Designing a minibinder for a Toxocara canis Tudor domain-containing protein

The target is a Tudor domain-containing protein from Toxocara canis: MFQLALPEGCHCEVLVCSIVDAGHFFVQQPAHPSYQSLSRLDCYMFAVYSISAGIPQLPKPCEPGLLCAAPANGGWFRAVTVACSEVEDEVLVQFVDYGGYSSILRSDLRQIRSDFMSLPFQAAECYLAHVQPVDGSSSWSSKATKIFQALTTGRVVDAFVVGHDIDDMMI

The starting minibinder is: MKKKRLLVYILKRESKKGIESYIKGFFEDEEYVIVILTAKDLNDPDADDFTIVLIYKKDEDDLDEFYKIKNGKVISNDKKDANIV

Structure prediction before any mutation:
Amino acid sequence: MFQLALPEGCHCEVLVCSIVDAGHFFVQQPAHPSYQSLSRLDCYMFAVYSISAGIPQLPKPCEPGLLCAAPANGGWFRAVTVACSEVEDEVLVQFVDYGGYSSILRSDLRQIRSDFMSLPFQAAECYLAHVQPVDGSSSWSSKATKIFQALTTGRVVDAFVVGHDIDDMMI
Amino acid sequence: MKKKRLLVYILKRESKKGIESYIKGFFEDEEYVIVILTAKDLNDPDADDFTIVLIYKKDEDDLDEFYKIKNGKVISNDKKDANIV
């Protein structure tokens, strides 16, 4: 599977497509040639998965890292499994083209057809460099997130990738 | 499993006004959210960068305070000048 790169030390035109909080968000690259294919993929996904009888559900047990079709907002989108609850039979997924996380019942997820796998993943997960909540909180307030959203969404902006770090604290 | 986290600055362009800015600071406490931008006037490439400070009260919808700072001095604090953001 192929993720569109945001190369370090370069400016890239991006569209903020999902916001977890003020310092944690997802971006698409509307200037990349593959971006033009995203709307067509969405239409094909909707057409196939809206009548989902007979399409296999994810296996039990569900392993992390599996690309699947996930329902959201009246449509169907590509997602990757992040964590699976065996007790609740719920799957935390990350949407690979639009960003964001959602906990979805395994029985509502579908195996993805191979012809839907060819488009590179359109959304990249990003964090604001060199900022964090002053009070030592692990998350930003809803007001701070609204302000970030107002400053960044509704238009194409530039991202400059300063670098990366490694997150060892996965749950 | 280790996860690679991309660290970015977000650059805003107001092409009609020729201002390019970065979100360089983003802070909050119990009462306020504070945004710090580093900005450049693209119409004057020899000019030094300047700083924009936006201050929002958490219990209000509108911008509370605005500062435009150049060479360590406040050169505007009129909220009407915040239209460059």

Every structure and every verdict on binding here comes from computation, not from experiment.

Round 1. What do Tyr22→Arg and Phe27→Ser do in the binder's second strand? Tyr22 rests against target His11, and Phe27 against target Val134.

Prediction: The pair is computed to be strongly unfavorable, so the starting design stays. The variant has no reliable placement on the target, perhaps because two aromatic contacts vanish at once.

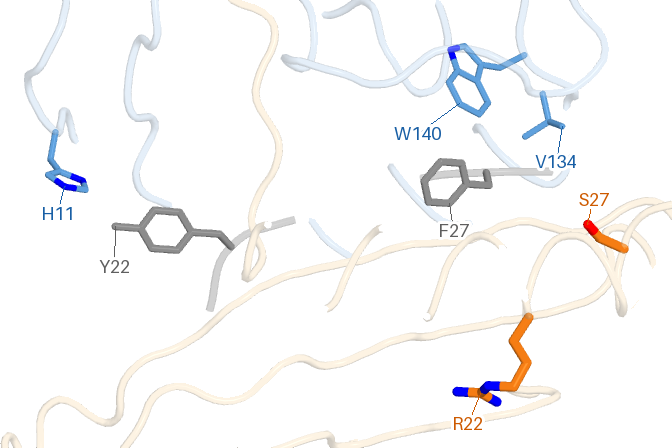
Tyr22→Arg and Phe27→Ser overlaid on the earlier pose, with old side chains gray, new ones orange, and target His11, Val134 and Trp140 blue. Only one of the repeated predictions is pictured each time, with dashes for its possible hydrogen bonds; the discussion ignores those that don't recur across predictions.

Round 2. How do Leu6→Arg and Leu11→Phe fare in the first strand? Binder Leu6 touches the target's own Leu6 and pairs its backbone with target Tyr127. Leu11 touches and pairs with target Asp158.

Prediction: This change is computed to be favorable, and both mutations carry forward. The backbone hydrogen bonds survive. Arg6 adds contact with target Val161 and a hydrogen bond to the backbone of Glu125, while Phe11 lies against target His11 and Phe160. The larger side chains probably reach surface that leucine cannot.

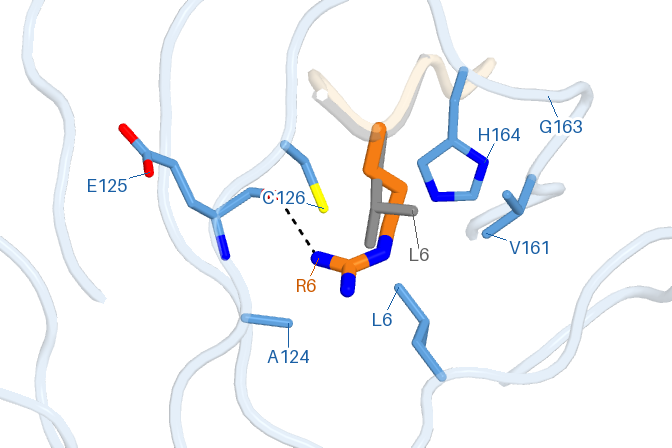
Leu6→Arg among target Leu6, Glu125, Val161 and His164.

Round 3. What about Lys3→Phe with Lys58→Tyr? First-strand Lys3 forms a salt bridge with target Glu125 and hydrogen bonds with Tyr101 and Tyr127. Lys58, in a loop, leans on target Lys143.

Prediction: Against the best design so far, the result is computed to be highly unfavorable and is dropped. No dependable pose emerges. Phenylalanine cannot make lysine's polar contacts, a plausible cause, though Tyr58 may contribute.

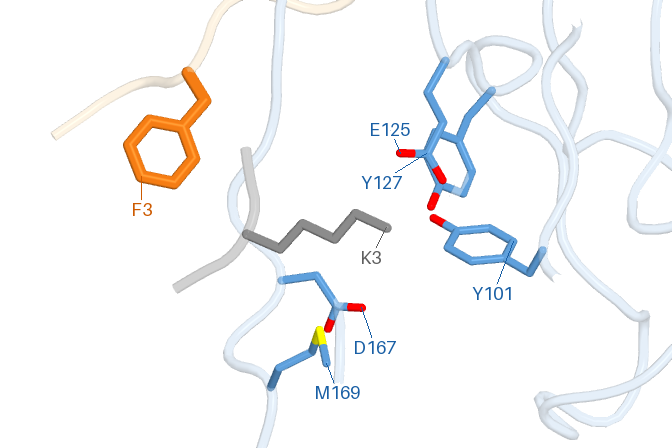
Lys3→Phe overlaid on the earlier pose, near target Tyr101, Glu125 and Tyr127.

Round 4. What happens with Tyr56→Val alone? This fourth-strand tyrosine touches Ile147 on a target helix.

Prediction: Valine is computed to be strongly unfavorable, so Tyr56 stays. The binder can no longer be placed with confidence. Valine may be too short to reach the helix, or the ring may support the binder's own fold.

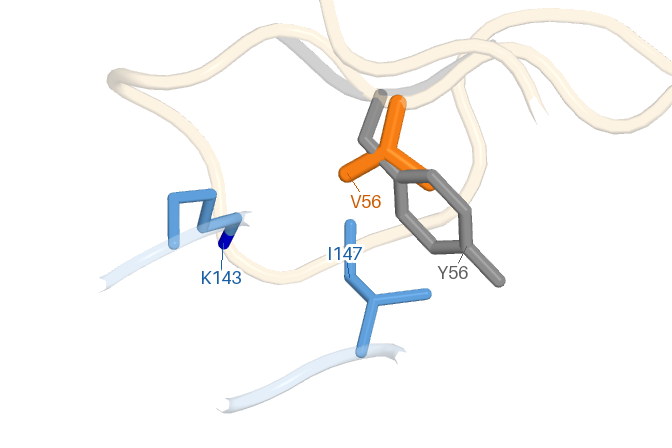
Tyr56→Val beside target Lys143 and Ile147.

Round 5. How does the first strand respond to Lys3→Met and Ile10→Met? Lys3 holds its polar network around target Glu125, and Ile10 nestles against target Phe25, Val157 and Ala159.

Prediction: Together they are computed to be unfavorable, and neither is kept. Met3 trades that network for contact with target Phe121, while Met10 only grazes target Asp158 and Ala159. Both the lost charge and the looser packing could matter.

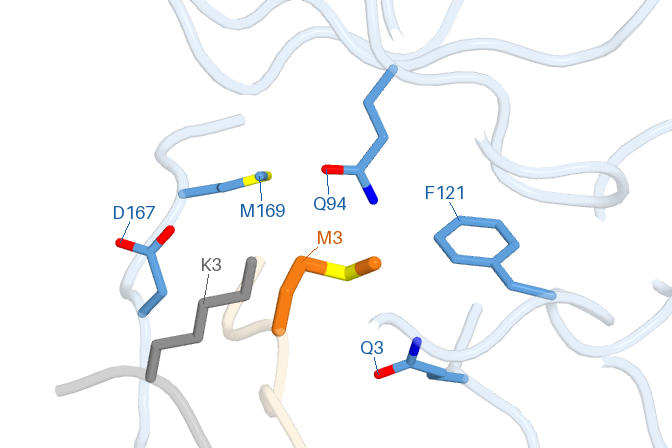
Lys3→Met with the old binder overlaid on the new pose, near target Phe121, Asp167 and Met169.

Round 6. What follows from Tyr9→Leu and Ile10→Gln? Tyr9 covers target Ala129, His130 and Val162 and pairs its backbone with Phe160. Ile10 occupies the hydrophobic patch at target Phe25.

Prediction: The variant is computed to be unfavorable and is set aside. The binder shifts, putting Leu9 against target Phe25, Leu128 and Ala159 and pairing Gln10's backbone with target Asp158. Binder Lys3 loses its salt bridge. The strand may slide so that leucine, instead of polar glutamine, covers the patch.

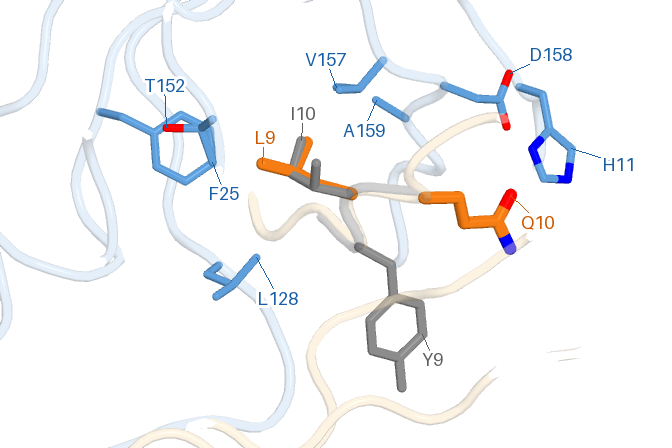
Tyr9→Leu and Ile10→Gln near target Phe25, Leu128, Asp158 and Ala159.

Round 7. What if Leu7→Phe accompanies Phe11→Leu? Leu7 meets target Ala129 and the stretch from Gly163 to Asp165, and Phe11 meets target His11 and Phe160.

Prediction: The exchange is computed to be unfavorable, leaving the best design so far unchanged. Phe7 keeps its backbone bonds and reaches target Tyr127, but Leu11 touches only target Asp158. Losing the ring at position 11 may be the cost, though that mutation is not isolated.

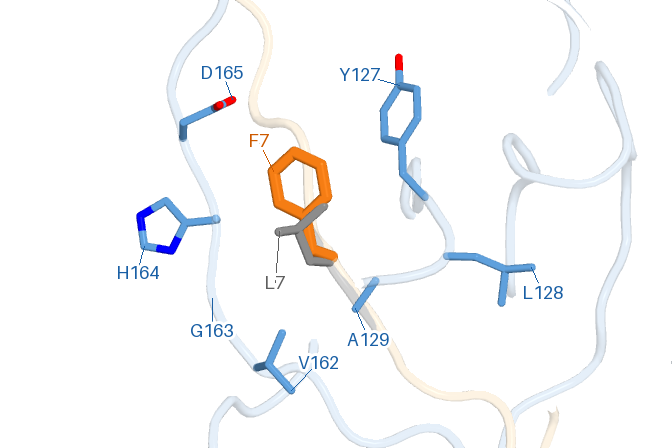
Leu7→Phe beside target Tyr127, Ala129, His164 and Asp165.

Round 8. And Ile10→Val with Phe11→Leu? Ile10 contacts target Phe25, Val157 and Ala159, next to Phe11's contacts with target His11 and Phe160.

Prediction: This combination is computed to be unfavorable and is discarded. Val10 keeps target Phe25 and Val157 but trades Ala159 for Leu128, and Leu11 again falls back on target Asp158. Two setbacks sharing Leu11 suggest, without proving, that phenylalanine suits this position better.

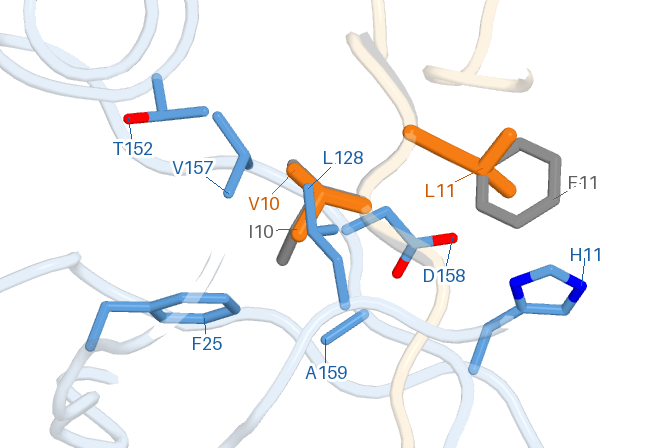
Ile10→Val and Phe11→Leu near target His11, Phe25, Val157 and Asp158.

Round 9. What does Glu28→Met do? This second-strand glutamate lies against target Trp140 and hydrogen-bonds to both the backbone and side chain of Ser141.

Prediction: The single mutation is computed to be very unfavorable, so Glu28 remains. Met28 still touches both target residues and adds Pro133, but the hydrogen bonds disappear. Extra nonpolar contact apparently cannot replace a carboxylate that accepts them.

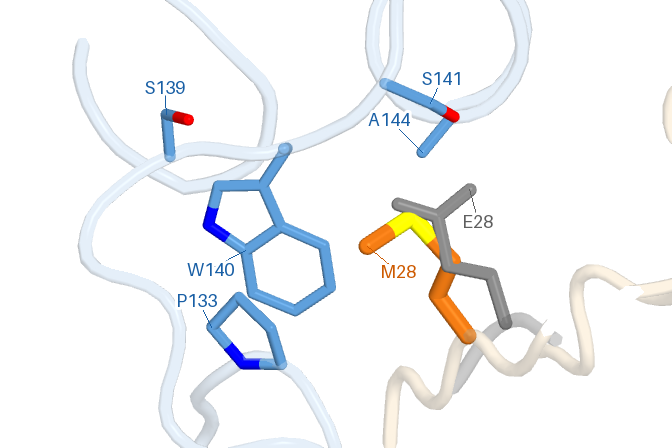
Glu28→Met beside target Pro133, Trp140 and Ser141.

Round 10. How do Met1→Ile and Ile10→Asp play out? Met1, at the binder's tip, pairs its backbone with target Met169, while Ile10 sits on the target's Phe25 patch.

Prediction: They are computed to be strongly unfavorable and go no further. Ile1 keeps the pairing and adds target Pro64, but Asp10 leaves the patch for target His11. The expense of burying a charge among hydrophobic residues is the likelier explanation.

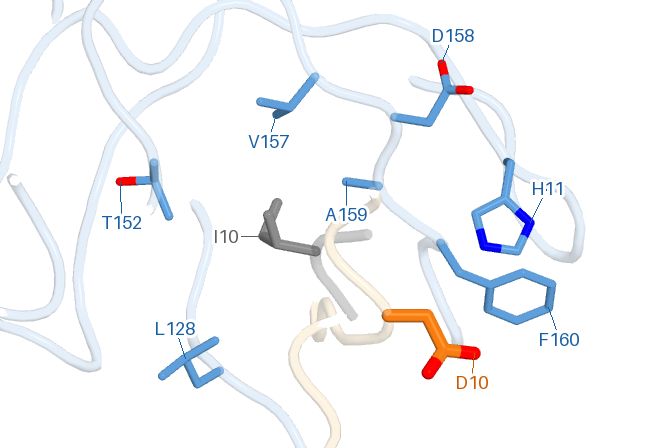
Ile10→Asp near target His11, Val157 and Ala159.

Round 11. What comes of Glu14→Lys and Phe26→Glu? Glu14 forms a salt bridge with target Arg155. Second-strand Phe26 fills a pocket lined by target Ala22, Val131, Trp140, Ala144, Ile147 and Phe148.

Prediction: The outcome is computed to be highly unfavorable, and both are dropped. No trustworthy pose is found. Glutamate probably suits the oily pocket poorly, and lysine could also repel target Arg155.

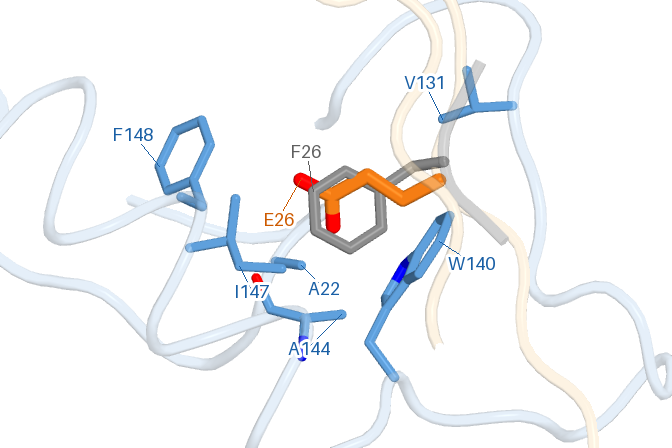
Phe26→Glu among target Val131, Trp140, Ala144 and Phe148.

Round 12. What about Leu7→Ala plus Ile23→Arg? Leu7 lies by target Ala129 and His164, and second-strand Ile23 touches target Leu128 and Phe148.

Prediction: Computed to be strongly unfavorable, this pair is also left behind. Its placement is uncertain. Alanine offers less packing surface and arginine brings charge to a nonpolar site, so either could be responsible.

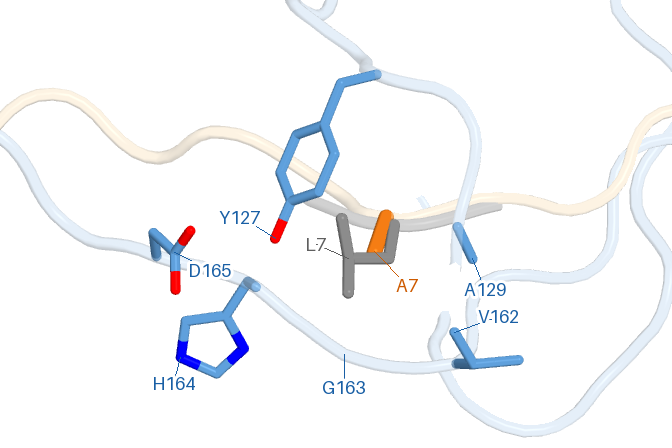
Leu7→Ala beside target Ala129, Gly163, His164 and Asp165.

Round 13. How does the second strand take Ile23→Ser and Phe26→Tyr? Both original residues touch target Phe148, with Phe26 also reaching target Trp140.

Prediction: The change is computed to be very unfavorable and is not kept. With no convincing pose, the reason is a guess: both mutations bring hydroxyl groups to hydrophobic surface, and serine also removes bulk.

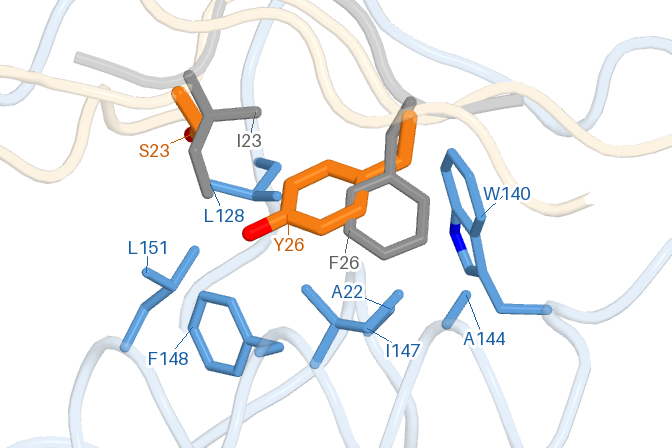
Phe26→Tyr and Ile23→Ser near target Leu128, Trp140 and Phe148.

Round 14. What do Tyr9→Glu and Lys12→Ile do in the first strand? Tyr9 rests on target Ala129, His130 and Val162. Lys12 touches target Leu151 and hydrogen-bonds to its backbone.

Prediction: The pair is computed to be favorable and joins the best design so far. Glu9 gains a hydrogen bond to target His130 while staying against Val162, and Ile12 touches target Leu151 without the old bond. A carboxylate plausibly suits histidine, as isoleucine suits leucine, but the credit cannot be divided.

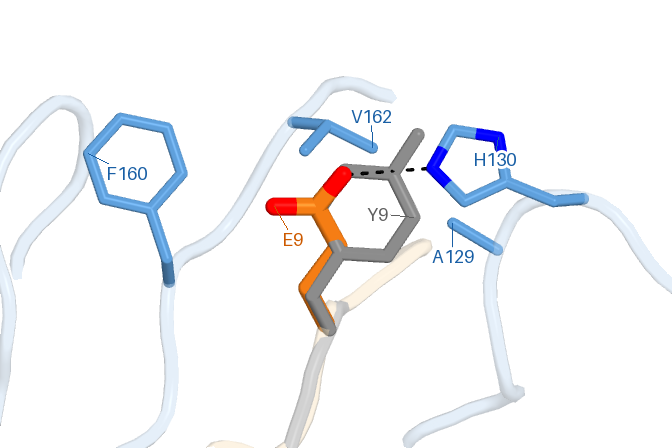
Tyr9→Glu beside target Ala129, His130, Phe160 and Val162.

Round 15. Where do Glu9→Arg and Phe26→Val lead? Glu9 hydrogen-bonds to target His130, and Phe26 spans the pocket between target Trp140 and Phe148.

Prediction: This variant is computed to be unfavorable, so neither mutation stays. Arg9 retains only its backbone bond to target Phe160, and Val26 reaches only target Trp140. An underfilled pocket and the lost histidine contact may both count.

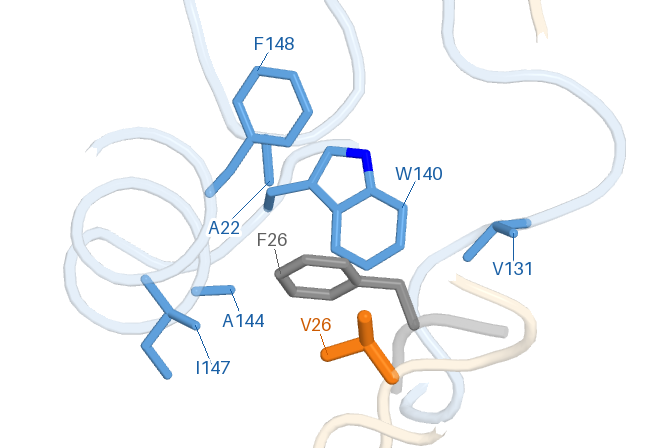
Phe26→Val among target Ala22, Val131, Trp140 and Phe148.

Round 16. What is the effect of Glu14→Asn? In the best design so far, this first-strand glutamate has no lasting contact with the target.

Prediction: Asparagine is computed to be favorable and carries forward. It has no consistent target partner either. Elsewhere, binder Met1 gains a backbone bond to target Met169 and binder Lys2 loses a salt bridge to target Asp168. The contacts do not explain the gain.

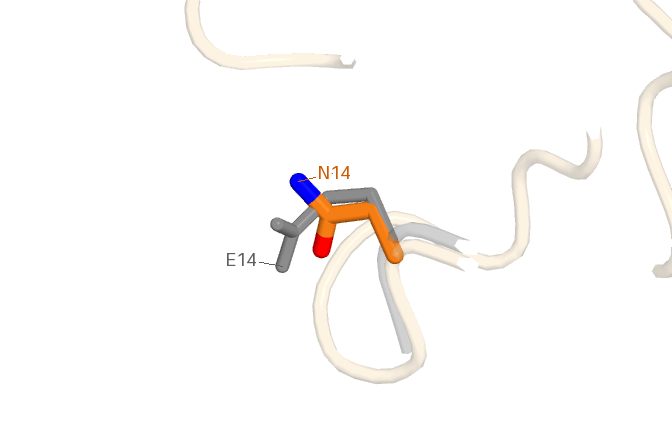
Glu14→Asn, with no target residue near enough to draw.

Round 17. How about Met1→Tyr and Arg5→Asn? Met1 pairs with the backbone of target Met169. First-strand Arg5 lies along target Tyr127 and Asp167 and forms a salt bridge with Asp165.

Prediction: The two are computed to be unfavorable together and are dropped. Tyr1 moves to target Val80 and Phe121. Asn5 keeps its backbone bond to target Asp165 but loses the salt bridge, which may loosen this end of the strand.

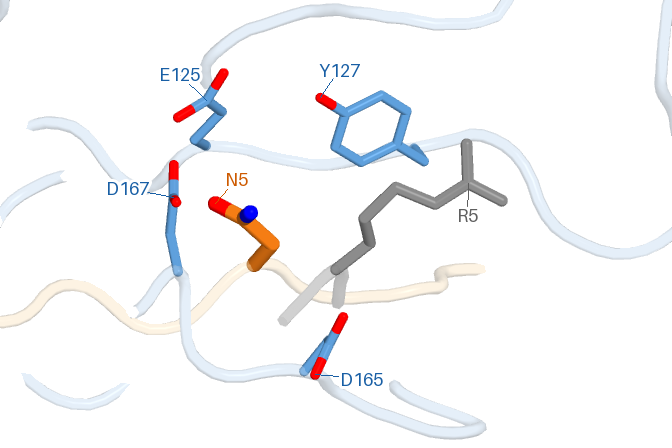
Arg5→Asn near target Glu125, Tyr127, Asp165 and Asp167.

Round 18. What happens when Glu9→Tyr and Ile12→Lys restore two starting residues? Glu9 contacts target His130 and Val162, and Ile12 touches target Leu151.

Prediction: The reversal is computed to be unfavorable, so Glu9 and Ile12 stay. Tyr9 also hydrogen-bonds to target His130 here, and Lys12 bonds to the backbone of target Leu151 without packing against it. The result agrees with round 14, but suggests that a bond to His130 is not the whole explanation.

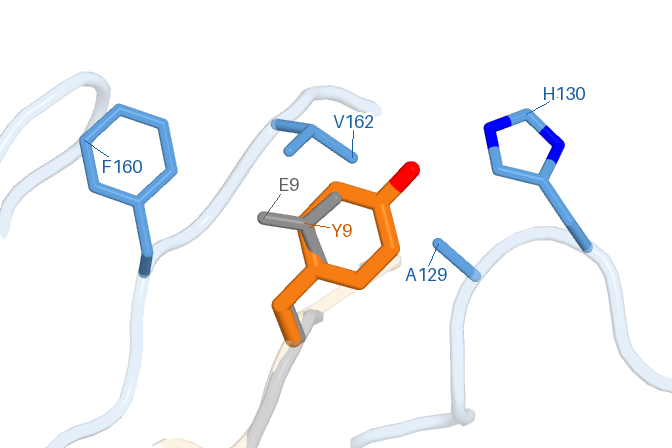
Glu9→Tyr beside target Ala129, His130, Phe160 and Val162.

The overall best design comes from round 16 and carries Leu6→Arg, Tyr9→Glu, Leu11→Phe, Lys12→Ile and Glu14→Asn. It is computed to be far more favorable than the start, with a confidently predicted interface.

Its sequence is: MKKKRRLVEIFIRNSKKGIESYIKGFFEDEEYVIVILTAKDLNDPDADDFTIVLIYKKDEDDLDEFYKIKNGKVISNDKKDANIV

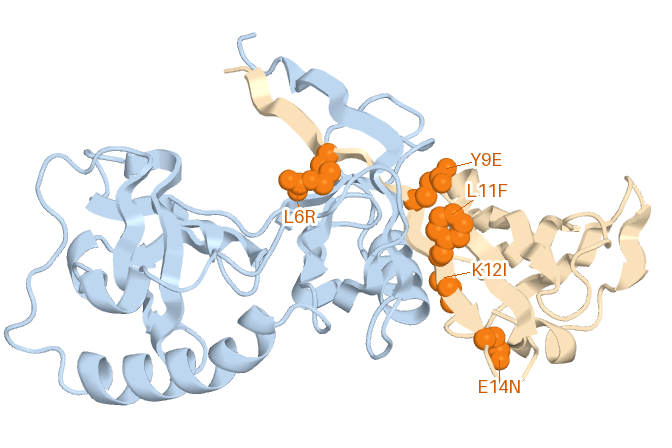
The whole final complex, with the target pale blue, the binder pale orange and side chains that differ from the start as orange spheres.

The predictions favor a binder whose first strand pairs its backbone with the target at Tyr127, Ala129 and along the stretch from Asp158 to Asp167. Near that strand's start they favor positive side chains, with Lys3 facing target Glu125 and Arg5 facing target Asp165. Further along they favor hydrophobic Leu7, and Ile10 on the target's Phe25 patch. Arg6 with aromatic Phe11, and Glu9 with nonpolar Ile12, are supported as pairs, while Asn14 helps for no visible reason.

Around the target's helix, the predictions favor hydrophobic Ile23 and a pocket-filling Phe26, a hydrogen-bond acceptor at binder position 28 for target Ser141, and Tyr56 against target Ile147. Single mutations argue most directly against methionine at 28 and valine at 56. Paired mutations also advise against removing the positive charges at 3 and 5, or placing smaller, polar or charged side chains at 10, 23 and 26.